Fitting a minibinder to a Treponema sugar transporter subunit

A lone histidine sits on a strand in this binding site, beside a leucine-rich helix and a few loops. It belongs to our target, subunit IIA of a PTS sugar transporter from Treponema sp., and facing it is an 83-residue helical minibinder. All structures and binding outcomes here are computer predictions, not measurements.

Target: MFLGKIFNPKAIKLDLESDFKDEVFEELIEVLVSSEPSLNRNEILFALQERERLMSTGIKKGVALPHCKIKGIQGVRGAIGVSQKGIEYNALDLNPVHLIFMIVASSEDSLGYLQVLKQLALILNERAFLQGILEQNTAVDVHELIKSYEKKMAEKKII

Starting binder: SIIKELESLIKKLEKAVKEKAGPEKAQKMFVSLIDIAMKLVERGDKDIDIDEAMVILSQDTPYDMLKLMLKYAKKILEKVKAQ

Modelled complex:
Amino acid sequence: MFLGKIFNPKAIKLDLESDFKDEVFEELIEVLVSSEPSLNRNEILFALQERERLMSTGIKKGVALPHCKIKGIQGVRGAIGVSQKGIEYNALDLNPVHLIFMIVASSEDSLGYLQVLKQLALILNERAFLQGILEQNTAVDVHELIKSYEKKMAEKKII
Amino acid sequence: SIIKELESLIKKLEKAVKEKAGPEKAQKMFVSLIDIAMKLVERGDKDIDIDEAMVILSQDTPYDMLKLMLKYAKKILEKVKAQ
């Protein structure tokens, strides 16, 4: 399972309206449910909030990775949110968050979740990728950029 | 074997922590660790803690990542050998 499949264009929102972390969870859940209506909003929100209580998922350089596992679904899906103005997320480095990768995985699919995590690790170290996403004007262009970088990272995988 | 791969990675992680290796090496070693974890899950090992892997990814510095990767890899090795 590759990031281009996880973050389809319908699940990419370039103009987040939220100002705060609690708002952005709800906003991105609506984006995700719009592309997959069978998902349970309240279950996802609860799981994200439970995970967030352990430690902020706002990492650094304006990026957050809210994530959770839920039962009764298959595979992994996600939503991407972009906020040019920034979100007060209580990130670990105390900076506003501009780019959010929300991940919702089946509690029964450890392989899919690990594969997404591996691909995120490859992409999130690329400064050009993060900056490039913030410069895109459409969800389709963001999706194409993700696929392009994922392909580059797979080609550079030498252990 | 997968266990030998993990033991080899642990030795490399110990060296990388001592040398305070940079972000590229930390990234490559994280990918190697996740590849091993995927192989273990694929063969039926259920005790792989994915939330701990997300904590590693969220660290501010390569040094903190490497320290947590080492701890995680050792925890996995202990669980697998206790089978």

The binder's second helix lies along the target helix bearing L111, L114, K118 and A121. Its third helix reaches across to that histidine, H67, and the target's loop residues M55, I59 and L65. Each variant is built on the best design so far and compared with it.

Problem: Good or bad for binding: M38->K/D45->N? On the binder's second helix, M38 rests against the target's L111, L114 and Q115. D45, in a loop, has no lasting contact.

Solution: Very bad, by prediction. The variant cannot be placed reliably on the target. A charged lysine plausibly suits those leucines poorly, though the two swaps are not tested apart.

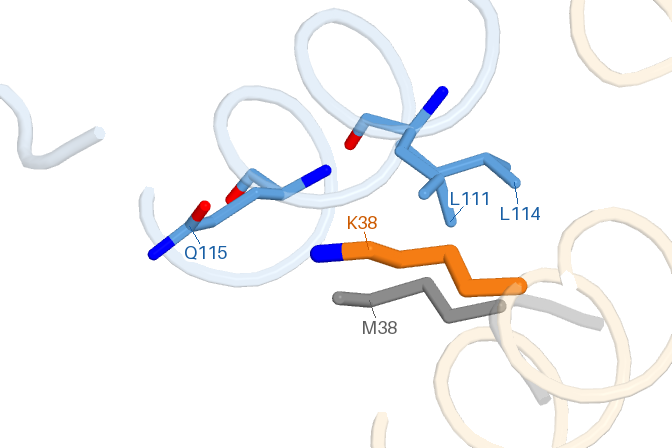
M38->K overlaid on the earlier pose near target L111, L114 and Q115, with the old side chain gray, the new one orange and target residues blue. In every panel, a dashed line is a polar contact in that particular model; the discussion ignores those that don't recur across predictions.

Problem: Is F30->Y/P62->Y likely to hurt the interaction? F30, on the second helix, touches the target's L117 and A121. P62, on the fourth, makes no steady contact.

Solution: No, it is predicted to help, and both swaps are kept. Y30 holds on to A121, while Y62 hydrogen-bonds to the target's N125. That new bond may outweigh the packing lost at target L117 and between binder I34 and target K118.

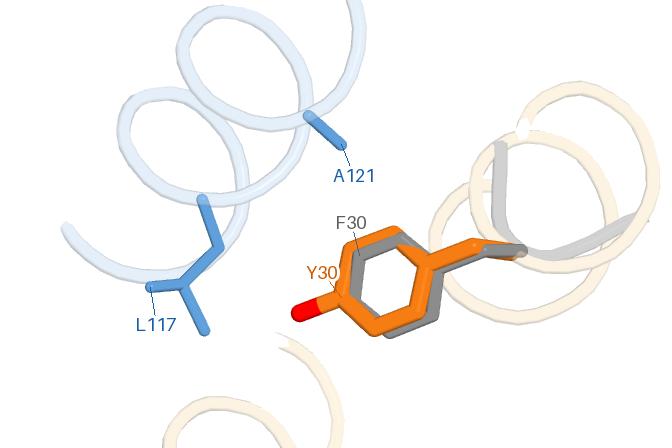
F30->Y beside target L117 and A121.

Problem: Does A53->H/M54->L outperform the best design so far? Both sit on the third helix, where A53 grazes the target's L114 and L117, and M54 lies against its L65, H67, Y113 and L117.

Solution: No, it is predicted to underperform badly, with no trustworthy bound structure. Histidine may crowd the space alanine occupies, or branched leucine may fail to follow methionine's flexible path.

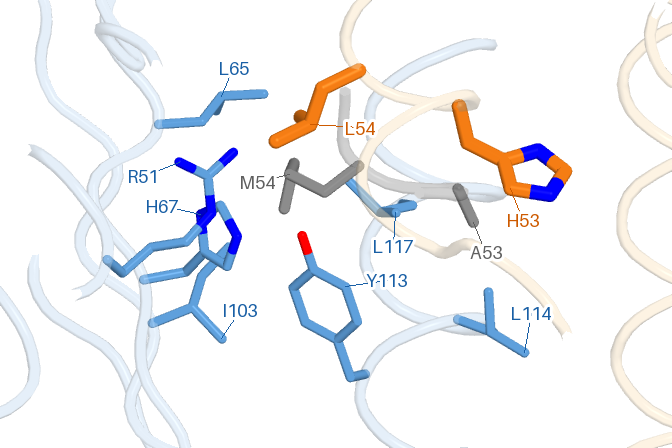
A53->H/M54->L among target L65, H67, Y113, L114 and L117.

Problem: Is Y30->V/S58->L good or bad for binding? Y30 contacts the target's A121, and S58, on the third helix, only brushes its I59 and L92.

Solution: Bad, in the model. L58 reaches the target's I59 and L65, and binder I34 picks up target L117 and K118, but V30 hardly reaches A121. Losing the aromatic ring may cost more than the added packing returns.

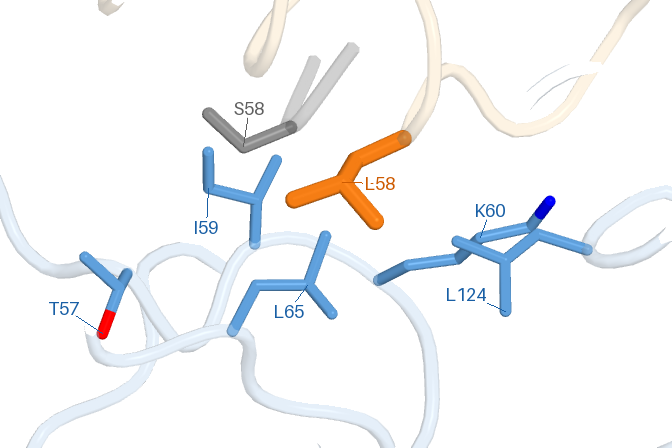
S58->L near target I59 and L65.

Problem: Would I50->K/D51->L hurt the interaction? On the third helix, I50 sits against the target's S110, Y113 and L114, while D51 skims its K69 and Y113.

Solution: Yes, it is expected to hurt a great deal, and no dependable pose emerges. The pair adds a positive charge and removes a negative one near the target's K69, which could make the neighborhood repulsive.

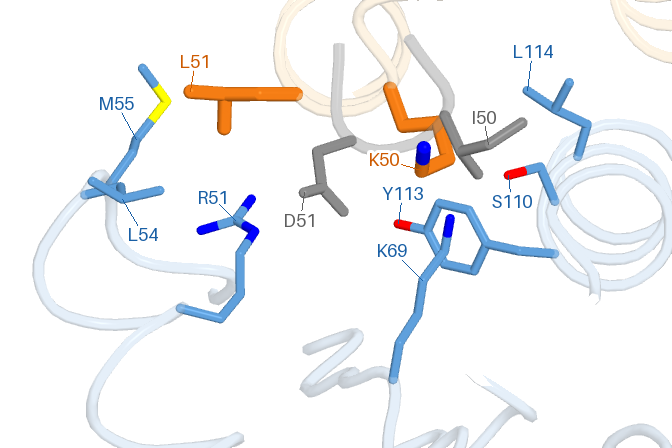
I50->K/D51->L near target K69, S110, Y113 and L114.

Problem: Does M38->Y/I50->W beat the best design so far? M38 covers the target's L111, L114 and Q115, and I50 meets its S110, Y113 and L114.

Solution: No, predicted binding falls far behind, and the variant finds no convincing placement. Large, rigid rings on both sides of target L114 may keep the helices from coming together.

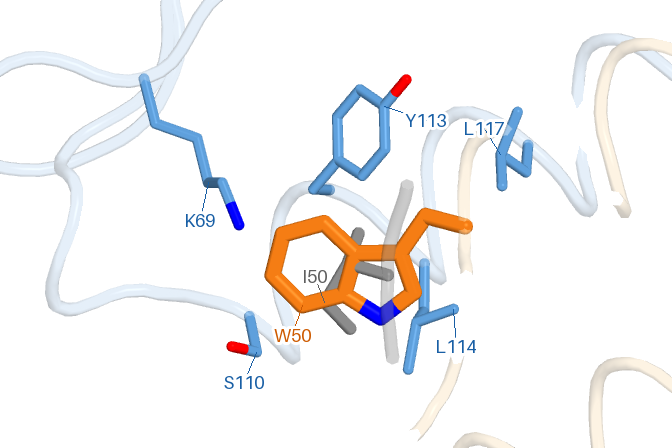
I50->W beside target S110, Y113 and L114.

Problem: Good or bad for binding: I34->D/I50->E? Both isoleucines touch the target's L114, I34 from the second helix and I50 from the third. I50 also contacts target S110 and Y113.

Solution: The prediction is very bad, and the bound arrangement is uncertain. Pressing carboxylates against a leucine would strip away their water with little compensation, a likely cost despite the target lysines nearby.

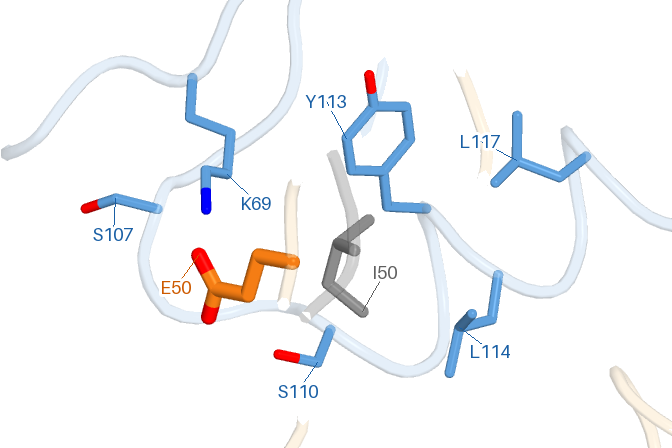
I50->E overlaid on the earlier pose near target K69, S110, Y113 and L114.

Problem: Is A37->S/L57->I likely to weaken the interaction? A37, on the second helix, touches the target's L114. L57, on the third, nestles among its L65, L117 and A121.

Solution: Yes, the model expects it to. S37 barely meets L114, I57 keeps only A121, and binder Q27 loses its hydrogen bond to the A121 backbone. A new salt bridge from binder D51 to target R51 apparently cannot make up for the thinner packing.

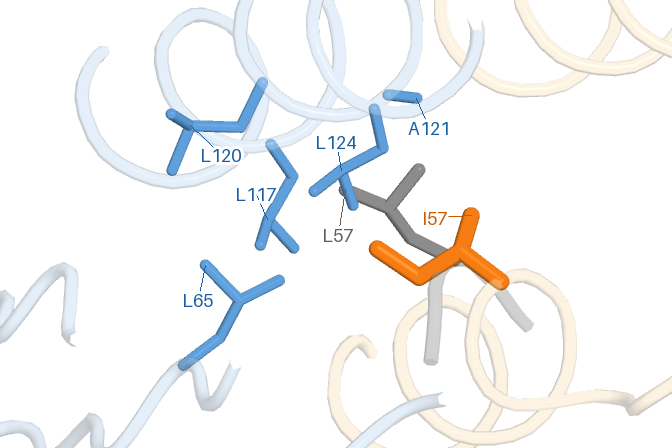
L57->I among target L65, L117 and A121.

Problem: Does Y30->K/D35->M outperform the best design so far? Y30 leans on the target's A121, and D35, also on the second helix, forms a salt bridge with its K118.

Solution: No, it is computed to do far worse, without a credible pose. The variant gives up both a ring and a charge pair, and brings a lysine toward a helix already carrying K118. Any of these could contribute.

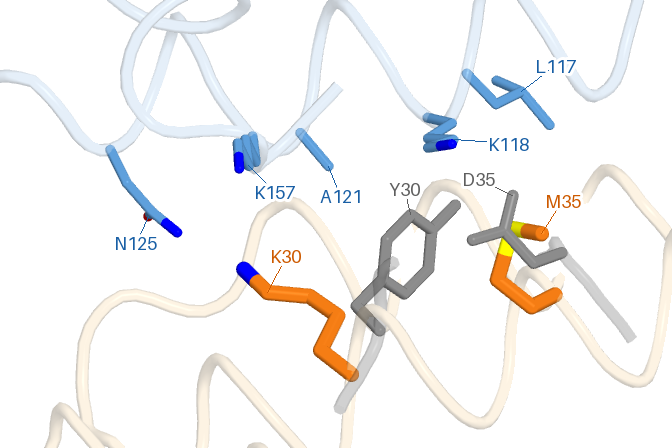
Y30->K/D35->M near target K118 and A121.

Problem: Good or bad for binding: A53->T/Y62->F? A53 is in slight contact with the target's L114 and L117, and Y62 hydrogen-bonds to its N125.

Solution: Bad, as modelled. T53 now presses on L114, but binder A37 loses hold of it. F62, lacking the hydroxyl, merely brushes the target's K60 and N125. This fits a useful role for the tyrosine's hydrogen bond, although the threonine may share the blame.

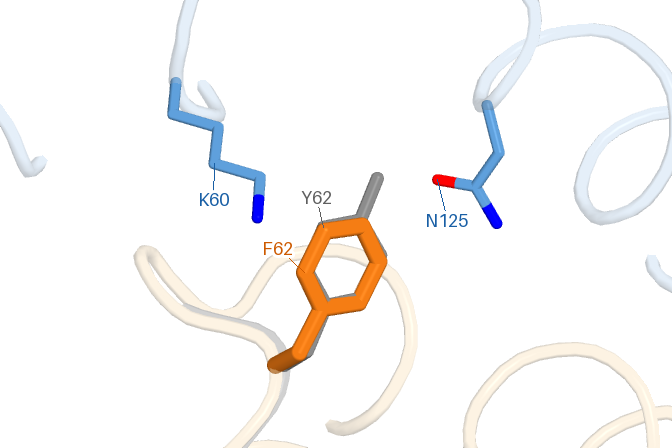
Y62->F beside target K60 and N125.

Problem: Will M38->L/I50->L hurt the interaction? M38 lies on the target's L111, L114 and Q115, and I50 on its S110, Y113 and L114.

Solution: Yes, predicted binding drops. Both leucines keep the same partners, and binder I34 even gains target K118, so the contacts do not explain the loss.

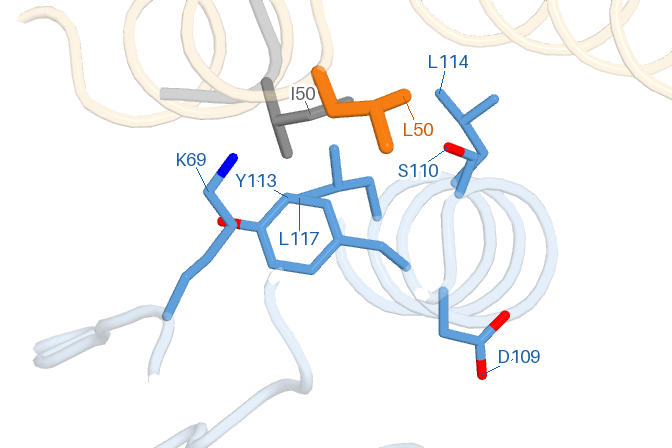
I50->L near target S110, Y113 and L114.

Problem: Does M38->I/I50->T do better than the best design so far? Again, M38 touches the target's L111, L114 and Q115, and I50 its S110, Y113 and L114.

Solution: Yes, it is predicted to do far better, and both swaps carry forward. The partners are all retained, and T50 adds a hydrogen bond to the target's K69. Elsewhere, binder Q27 settles against target N125, while binder D60 meets target L92 and escapes the like charge of D93. Threonine seems suited to this partly polar spot, since it branches like isoleucine but offers a hydroxyl. Its share cannot be separated from that of I38.

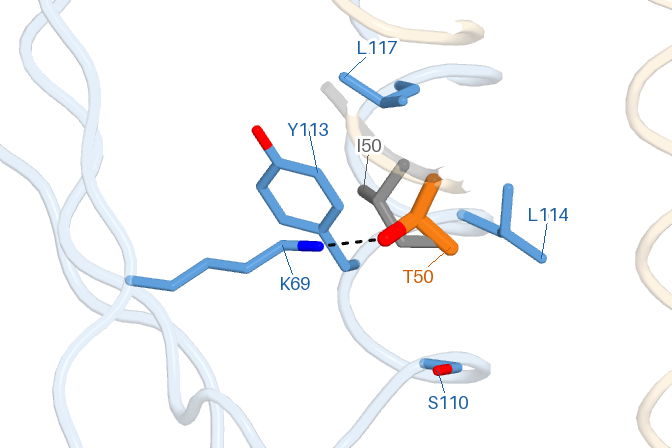
I50->T among target K69, S110, Y113 and L114.

Problem: Is K28->E/A53->E good or bad for binding? K28, on the second helix, grazes the target's I159, and A53 lightly touches its L114 and L117.

Solution: Very bad, according to the prediction. Neither glutamate finds a steady partner. Binder L57 slips off target L117, and binder D35 stops packing against target K118. Position 53 may have little room for anything beyond alanine, though it never changes alone.

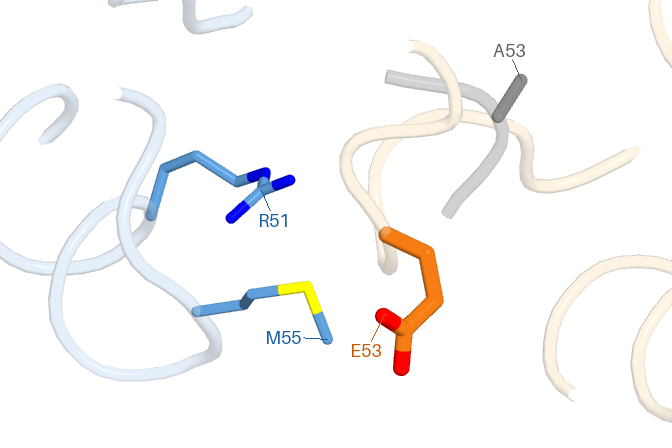
A53->E near target R51 and M55, with the old binder overlaid on the new pose.

Problem: Is T50->M/V55->Y likely to hurt the interaction? T50 hydrogen-bonds to the target's K69 and touches its S110, Y113 and L114. V55, on the third helix, skims the target's R51 and M55.

Solution: Yes, the predicted loss is large. M50 keeps the packing but cannot make the hydrogen bond. Y55 lies against target M55, yet binder I38 loses target Q115 and binder L57 loses target L65. The missing bond and a shift caused by the bulkier side chains are both plausible reasons.

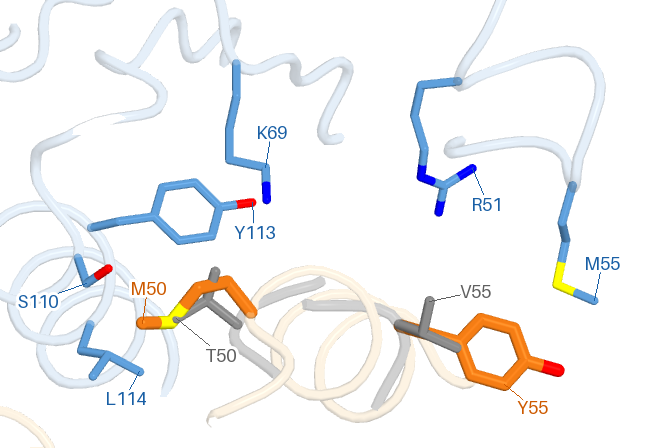
T50->M/V55->Y near target M55, K69, Y113 and L114.

Problem: Does A37->L/S58->I outperform the best design so far? A37 touches the target's L114, while S58 only grazes its R51, I59, H67 and L92.

Solution: Yes, in the model it does, and both swaps stay. L37 remains on L114, and I58 fits against the target's M55, I59 and L65. Binder Q27 gains packing on target L122, while binder L57 lets go of target L65 and binder D35 packs less against target K118. Covering the greasy loop residues probably helps. The earlier leucine at 58 reached them too, but its variant also gave up Y30.

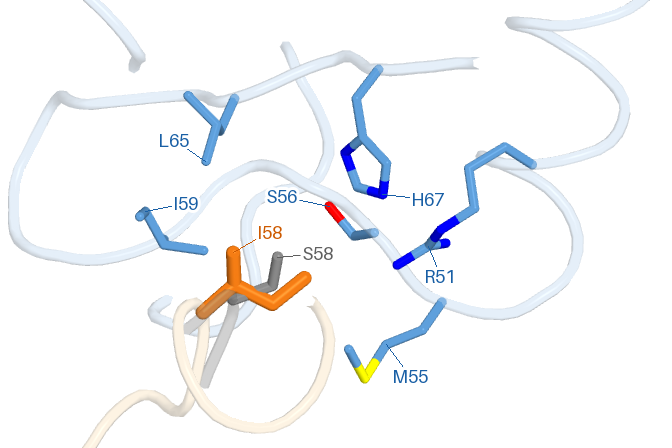
S58->I among target M55, I59 and L65.

That variant is the best overall. It carries F30->Y/A37->L/M38->I/I50->T/S58->I/P62->Y, has a confidently modelled interface, and is predicted to bind far better than the starting design.

Final binder: SIIKELESLIKKLEKAVKEKAGPEKAQKMYVSLIDILIKLVERGDKDIDTDEAMVILIQDTYYDMLKLMLKYAKKILEKVKAQ

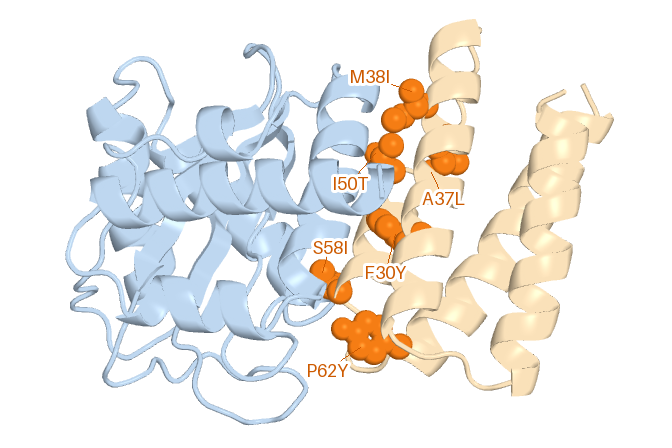
The final complex, with the target pale blue, the binder pale orange and side chains that differ from the start as orange spheres.

So what does this target want? The predictions favor a nonpolar center, with binder V31, I34, L37 and I38 along the target helix from L111 to L122, and an aromatic ring at 30 over its L117 and A121. On the third helix they favor flexible M54 against target H67 and Y113, L57 by target A121, and I58 on the target's M55, I59 and L65.

Around that center they favor matched polar partners. Binder T50 hydrogen-bonds to target K69 and binder D51 forms a salt bridge with it. Binder D35 pairs with target K118, Y62 bonds to target N125, and Q27 bonds to the target backbone at A121 and L122. Binder D60 still ends up near the like charge of target D93.

Since every swap comes with a partner, the warnings apply to whole variants. The predictions disfavor those that put charges at binder positions 30, 34, 38 or 50, put large rings at 38 and 50, enlarge A53, or give up the polar links to the target's K69, K118 or N125.